# Fitting a minibinder to DNA polymerase V

The binder covers a patch of strands and loops on DNA polymerase V from Acetobacter, where hydrophobic side chains lie among arginines and aspartates. Every structure here is computed, and every outcome is inferred from those structures rather than measured.

Target sequence: MSAYAGDRTTGFASPAADAIEGPIDLSDVLDLRRPSRYPVRVRGATFAARGILDGDVLIADTSGQQVSGQLVIACAAGQVLLAELRAQKGRWWLVSGDDSREPIRVDPTQDVDIWATVTGVVREKP

Starting binder, 74 residues: MRFIARRYFLKPGAEALVRRIEAEDLEEAKRRAREWMDEVLAADPDAPALFLRLQRGDRRYKVAERRPELGEIQ

Here is the predicted structure of the unmutated complex.
Amino acid sequence: MSAYAGDRTTGFASPAADAIEGPIDLSDVLDLRRPSRYPVRVRGATFAARGILDGDVLIADTSGQQVSGQLVIACAAGQVLLAELRAQKGRWWLVSGDDSREPIRVDPTQDVDIWATVTGVVREKP
Amino acid sequence: MRFIARRYFLKPGAEALVRRIEAEDLEEAKRRAREWMDEVLAADPDAPALFLRLQRGDRRYKVAERRPELGEIQ
Repeated sequence: MSAYAGDRTTGFASPAADAIEGPIDLSDVLDLRRPSRYPVRVRGATFAARGILDGDVLIADTSGQQVSGQLVIACAAGQVLLAELRAQKGRWWLVSGDDSREPIRVDPTQDVDIWATVTGVVREKP
Repeated sequence: MRFIARRYFLKPGAEALVRRIEAEDLEEAKRRAREWMDEVLAADPDAPALFLRLQRGDRRYKVAERRPELGEIQ
């Protein structure tokens, strides 16, 4: 169901959208209507090499499939952090964008685990 | 049954809060964990976004998330 609840109609819709009853709904484009998806703001530039800059908004998904190379929101040592998920030697690892930090083996019994995968990035100021 | 409930804030440097929950089954544990979450949010409506996980041994359960404010991550 569309979550566009406004009373607005607009003539700003692209020509390709004329078969659809309303304007482009940004929530649909970002798939934010899924209850498993939510935005999170990035602080710092640890993953700048991946194109993730300070102030970017990530779209996180708690039900996403875990794939090697993907950015994830993880918990480790009682804190929440951004990490790259990597499959290596039959195990999952959380790899920091900061090269000085050692990878951390995913181990829920040691409170190292994945909460969500990152499915998109939004940048307010290019 | 004994569960560990961990509540994580989406705020750099914030430590998770931990509570042990005694419950007869998983559904009761989830209910008690959500009550704890509601108490926290009622006491601090401006709390950063957070999520809650239950754990028993190597089993873990995503219970809830609340996003009163946009969370932050490093």

Each mutant is made from, and compared with, the best binder so far, called the parent.

## P to W at position 12, I to R at position 73

Problem: Binder P12 touches target R43. Binder I73 rests against target V40, I73, V80, L81 and L82, and pairs its backbone with target R41 and R43. What do tryptophan and arginine do here?

Solution: The mutant ranks far lower, with no reliable placement on the target. A charge among hydrophobic residues is a plausible cause, though neither mutation is isolated.

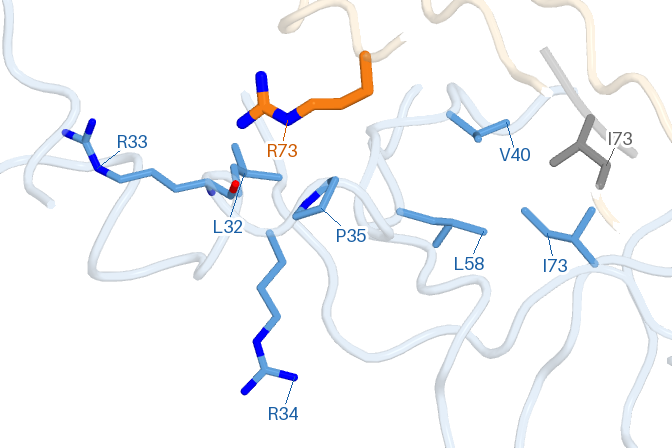
I to R at position 73, overlaid on the parent's pose (old side chain gray, new orange), with target V40, L58 and I73 in blue. Throughout, dashed lines are the polar contacts of just the one model drawn; the description keeps to bonds found in a majority of the models.

## R to F at position 53, I to V at position 73

Problem: Binder R53, in strand 3, forms salt bridges with target D111 and D113, while binder I73 occupies the hydrophobic patch. How do phenylalanine and the smaller valine fare?

Solution: The pair is expected to enhance affinity and becomes the parent. F53 lies against target C75, D113 and W115, and V73 keeps its backbone pairing. Aromatic packing may outweigh the salt bridges, but either mutation could be responsible.

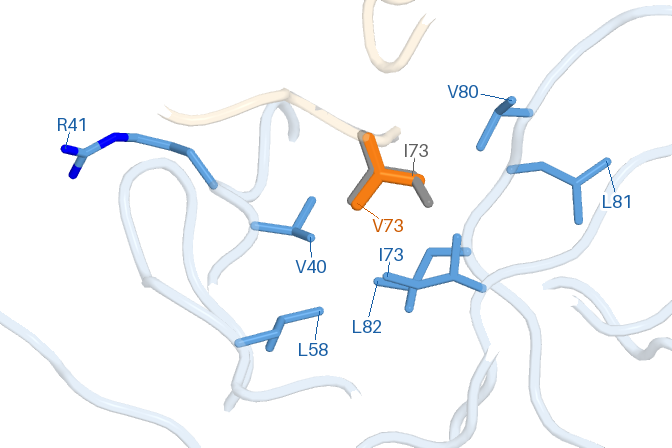
I to V at position 73, with target V40, V80 and L82.

## L to I at position 52

Problem: Binder L52, in strand 3, makes no steady target contact. Can its isomer matter?

Solution: It ranks higher and is carried forward. I52 also lacks steady contact, so the interface offers no explanation. Perhaps its beta-branched side chain favors the strand.

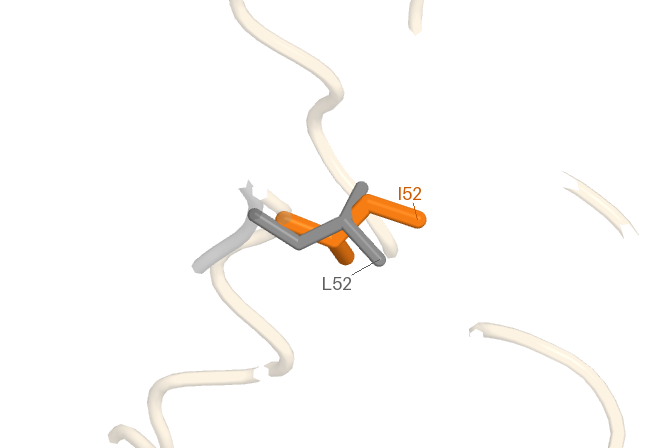
L to I at position 52, with no target residue nearby.

## F to E at position 51, V to S at position 73

Problem: Binder F51 meets target V80 and W115, and binder V73 meets target V40, V80, L81 and L82. What follows from glutamate and serine?

Solution: The modelled interaction gets much weaker, and no dependable pose emerges. Both mutations put polar groups at hydrophobic contacts, which probably costs packing.

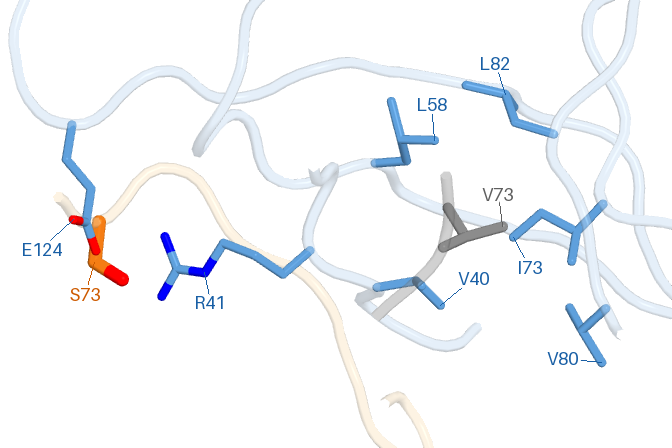
V to S at position 73, overlaid on the parent's pose, with target V40, V80 and L82.

## G to Y at position 13, V to Y at position 73

Problem: The backbone of binder G13 hydrogen-bonds to target Q79, and binder V73 sits in strand 5 beside target V40. What happens with two tyrosines?

Solution: Predicted affinity falls sharply, and the binder's position becomes uncertain. Either ring might crowd its site, and the loop may need glycine's flexibility.

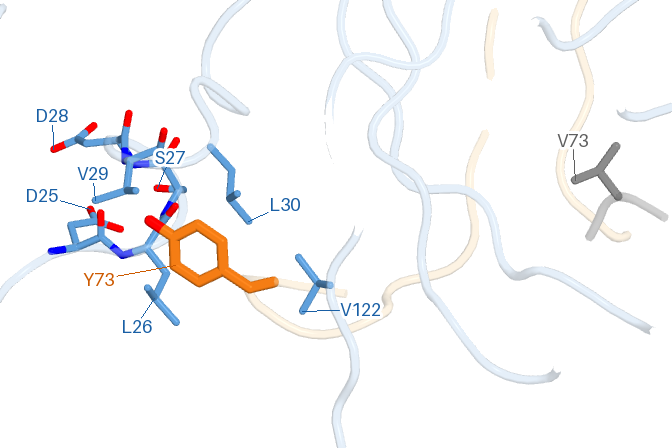
V to Y at position 73, overlaid on the parent's pose, with target L26, V29 and L30.

## E to F at position 15, V to H at position 73

Problem: Binder E15 grazes target G78 and Q79, while binder V73 lies on the hydrophobic patch. How do phenylalanine and histidine compare?

Solution: This mutant ranks far below the parent and has no convincing pose. Histidine's polar ring may fit the patch badly, though F15 could contribute.

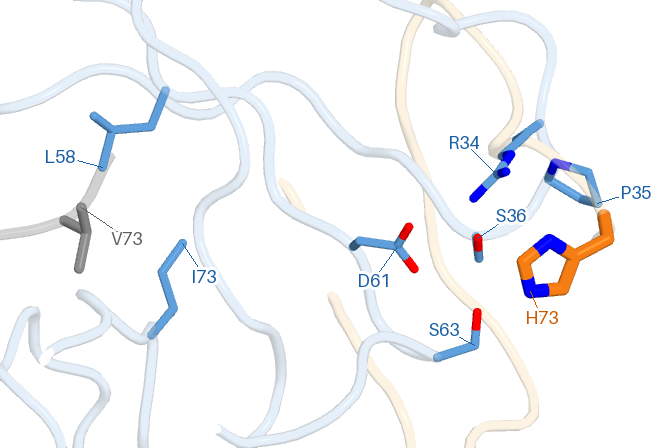
V to H at position 73, overlaid on the parent's pose, with target L58, D61 and I73.

## V to M at position 73

Problem: Binder V73 touches target V40, V80, L81 and L82. What does a longer hydrophobic side chain do?

Solution: It is expected to reduce affinity greatly. M73 keeps the backbone pairing and trades target L82 for target I73, while binder R66 loses hydrogen bonds to target L32 and R34. Shape seems to matter as well as hydrophobicity.

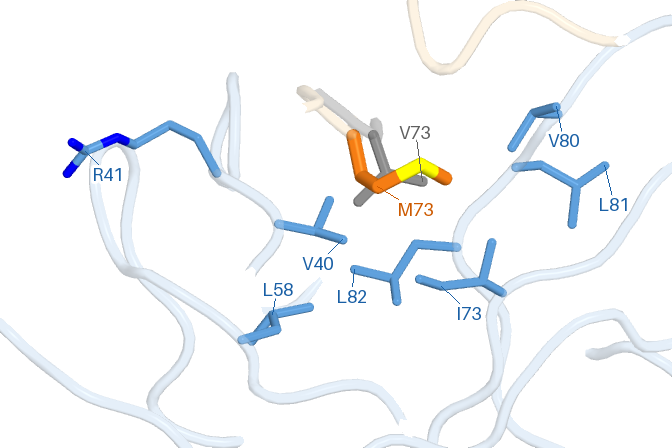
V to M at position 73, with target V40, I73 and L82.

## R to M at position 66, V to K at position 73

Problem: Binder R66 hydrogen-bonds to the backbone of target L32, R34 and R37 and leans on target Y38. Binder V73 faces the hydrophobic patch. What about methionine and lysine?

Solution: The ranking drops steeply, without a trustworthy pose. Burying lysine's charge is probably costly, but M66 may also matter.

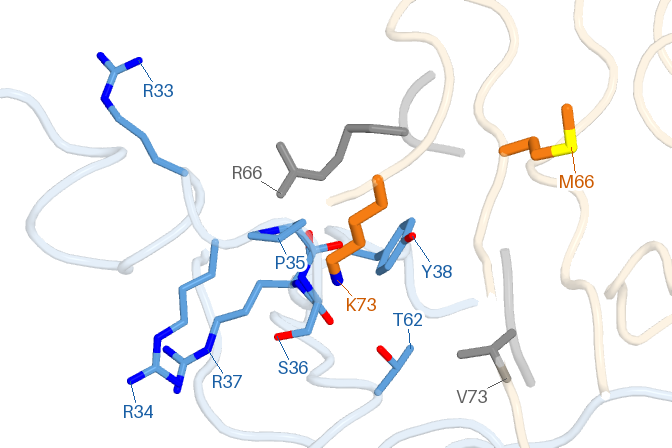
V to K at position 73 and R to M at position 66, overlaid on the parent's pose, with target R34, R37 and Y38.

## R to M at position 66

Problem: Binder R66 reaches from a loop to target Y38 and the nearby backbone. What does methionine do alone?

Solution: The modelled interaction gets far weaker. M66 has no steady target contact, and binder F51 and F53 lose target V80 and C75, respectively. A hydrophobic residue in this loop may shift the wider interface, so the lost hydrogen bonds need not be the cause.

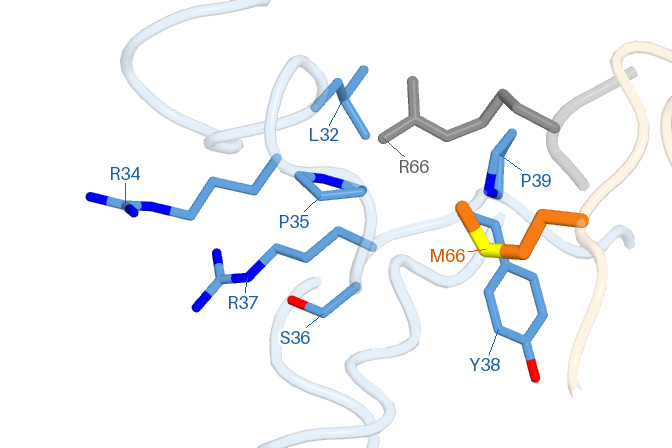
R to M at position 66, with target L32, R34 and Y38.

## K to W at position 62, V to E at position 73

Problem: Binder K62, in strand 4, lies along target W115 and hydrogen-bonds to its backbone and that of target T62. Binder V73 contacts the hydrophobic patch. How do tryptophan and glutamate fare?

Solution: They rank much lower, leaving the placement unresolved. Losing lysine's hydrogen bonds and burying an acid are both plausible penalties.

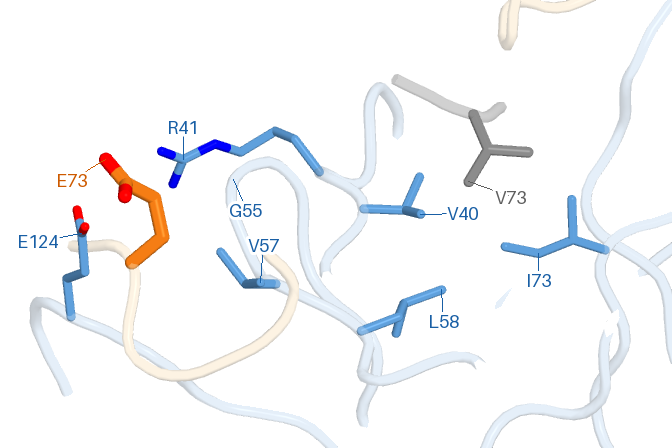
V to E at position 73, overlaid on the parent's pose, with target V40, R41 and L58.

## Y to F at position 8, V to I at position 73

Problem: Binder Y8, in strand 1, touches target C75, G78 and V80, and binder V73 also meets V80. What comes of removing a hydroxyl and restoring isoleucine?

Solution: Expected affinity is greatly reduced, and no pose is reliable. Isoleucine is accommodated in the starting design, which casts suspicion on the missing hydroxyl without isolating it.

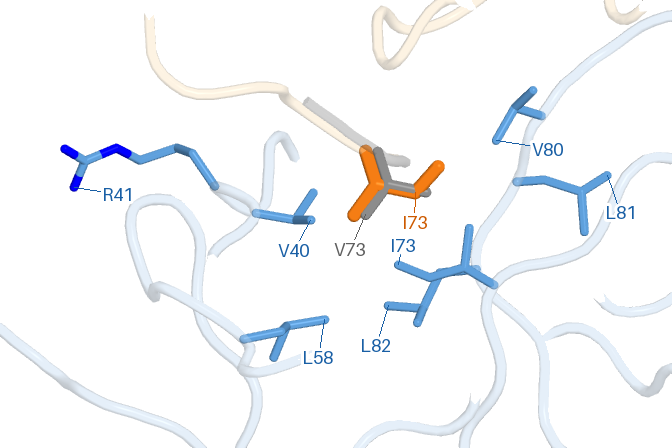
V to I at position 73, with target V40, V80 and L82.

## A to L at position 14

Problem: Binder A14, in a loop, only brushes target G78 and Q79. Does leucine change anything?

Solution: The mutant ranks far lower. L14 still makes only glancing contact, while binder F53 loses target C75 and binder A64 loses target Y38. The local contacts do not explain the drop.

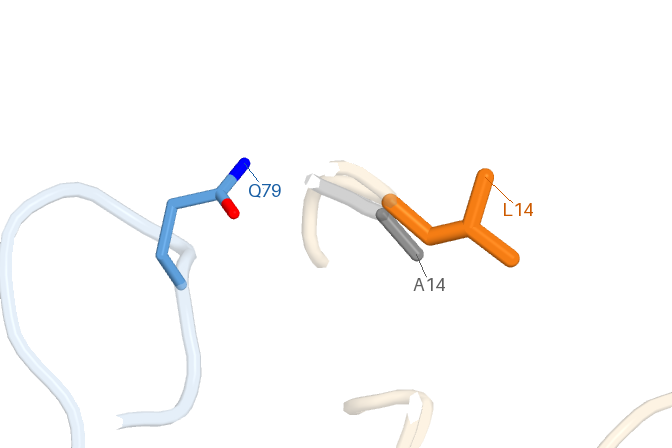
A to L at position 14, with target Q79.

## L to I at position 10, R to E at position 66, L to I at position 70

Problem: In the binder's loops, L10 touches target W115, R66 meets target Y38 and the nearby backbone, and L70 touches target P39, R41 and V57. What do two isoleucines and a charge reversal bring?

Solution: The modelled interaction gets stronger, making this the parent. I10 skims target V40, V80 and W115, E66 has no steady contact, and I70 rests on target P39 and V40. The hydrogen bonds of R66 thus appear dispensable here, but the contacts do not explain the gain or single out a mutation.

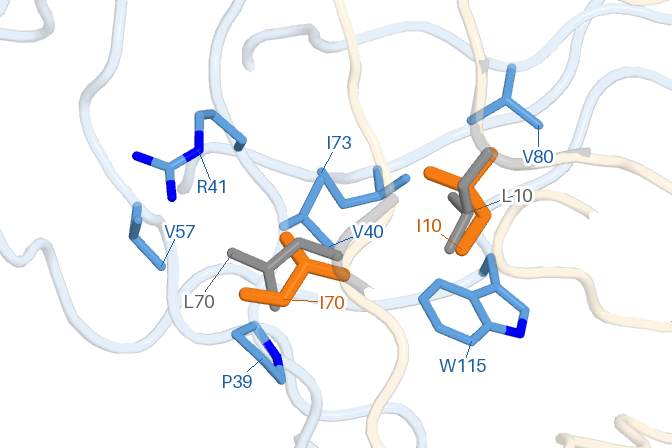
L to I at positions 70 and 10, with target P39, V40 and W115.

## E to N at position 15, Q to Y at position 74

Problem: Binder E15 lightly touches target G78 and Q79. The binder's terminal Q74 lies against target R43 and pairs its backbone with target L82. How do asparagine and tyrosine compare?

Solution: The pair is expected to reduce affinity sharply. With no credible pose, contacts cannot show which mutation is responsible.

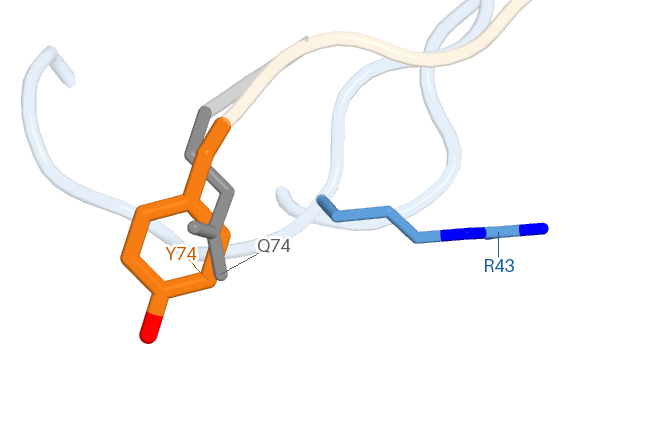
Q to Y at position 74, with target R43.

## A to L at position 14, F to Y at position 51

Problem: Binder A14 grazes target G78 and Q79, and binder F51 covers target V80 and W115. What follows from leucine and an added hydroxyl?

Solution: This mutant ranks much lower and lacks a settled pose. L14 alone is harmful in an earlier parent, so tyrosine's share is unclear.

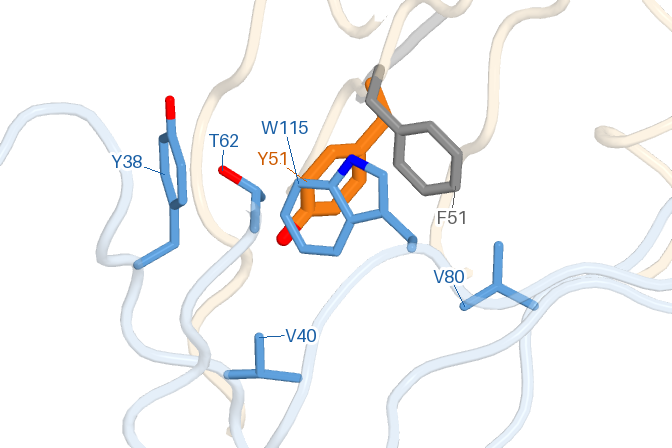
F to Y at position 51, overlaid on the parent's pose, with target V80 and W115.

## F to A at position 51

Problem: The ring of binder F51 contacts target V80 and W115. What if only a methyl group remains?

Solution: The modelled interaction becomes far weaker, with no assured placement. This isolated mutation suggests that the ring supplies important hydrophobic packing.

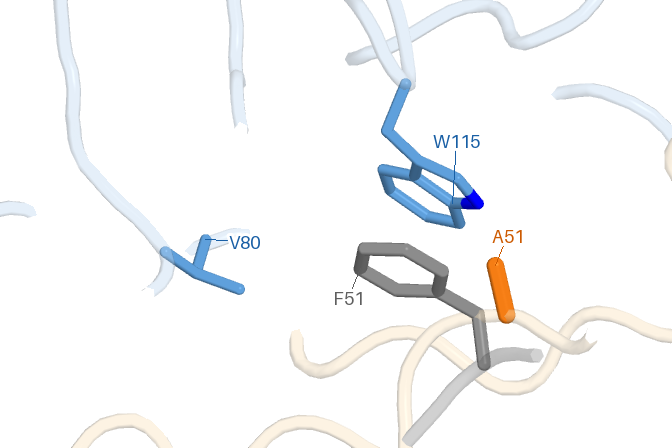
F to A at position 51, overlaid on the parent's pose, with target V80 and W115.

## I to L at position 10, F to T at position 53, I to L at position 70

Problem: Binder I10 skims target V40, V80 and W115, binder F53 meets target C75, D113 and W115, and binder I70 touches target P39 and V40. How do two leucines and a threonine fare?

Solution: The mutant ranks lower, so the parent stays. L10 reaches target V40 and L70 touches target P39 and R41, but T53 has no steady contact. Lost aromatic packing is a likely, though unisolated, cause.

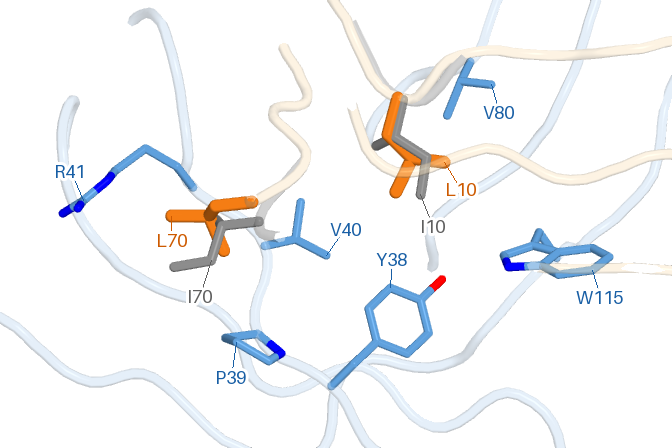
I to L at positions 70 and 10, with target P39, V40 and R41.

## What the target wants from a binder

The best design ranks far higher than the start and carries I10, I52, F53, E66, I70 and V73.

Final sequence: MRFIARRYFIKPGAEALVRRIEAEDLEEAKRRAREWMDEVLAADPDAPALFIFLQRGDRRYKVAEERPEIGEVQ

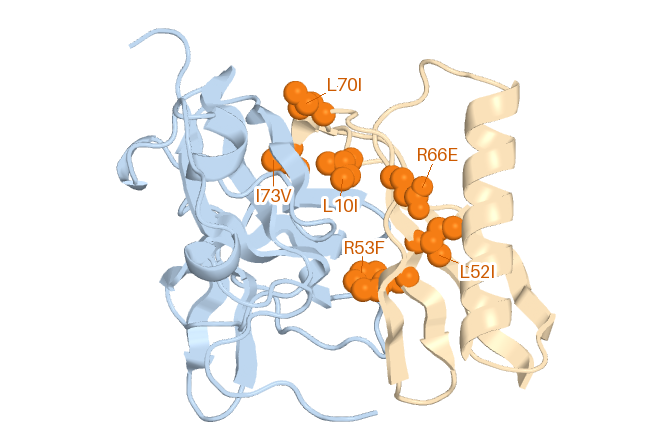
The final complex, with the target pale blue, the binder pale orange and the mutated side chains as orange spheres.

The predictions favor a binder whose residues 71 to 74 pair with the backbone of target R41, R43 and L82, with compact, hydrophobic valine at position 73. They favor phenylalanines at binder positions 51 and 53 against target W115, and isoleucine between them. They also support keeping binder Y8 by target V80 and binder K62 along target W115, though neither is tested alone. Untested salt bridges join binder R6, R60 and E72 to target D111, D113 and R43, respectively.

The predictions disfavor methionine at binder positions 66 and 73, leucine at 14 and alanine at 51. Charged, polar or aromatic residues at binder position 73 also look best avoided, although each is tried only alongside another mutation.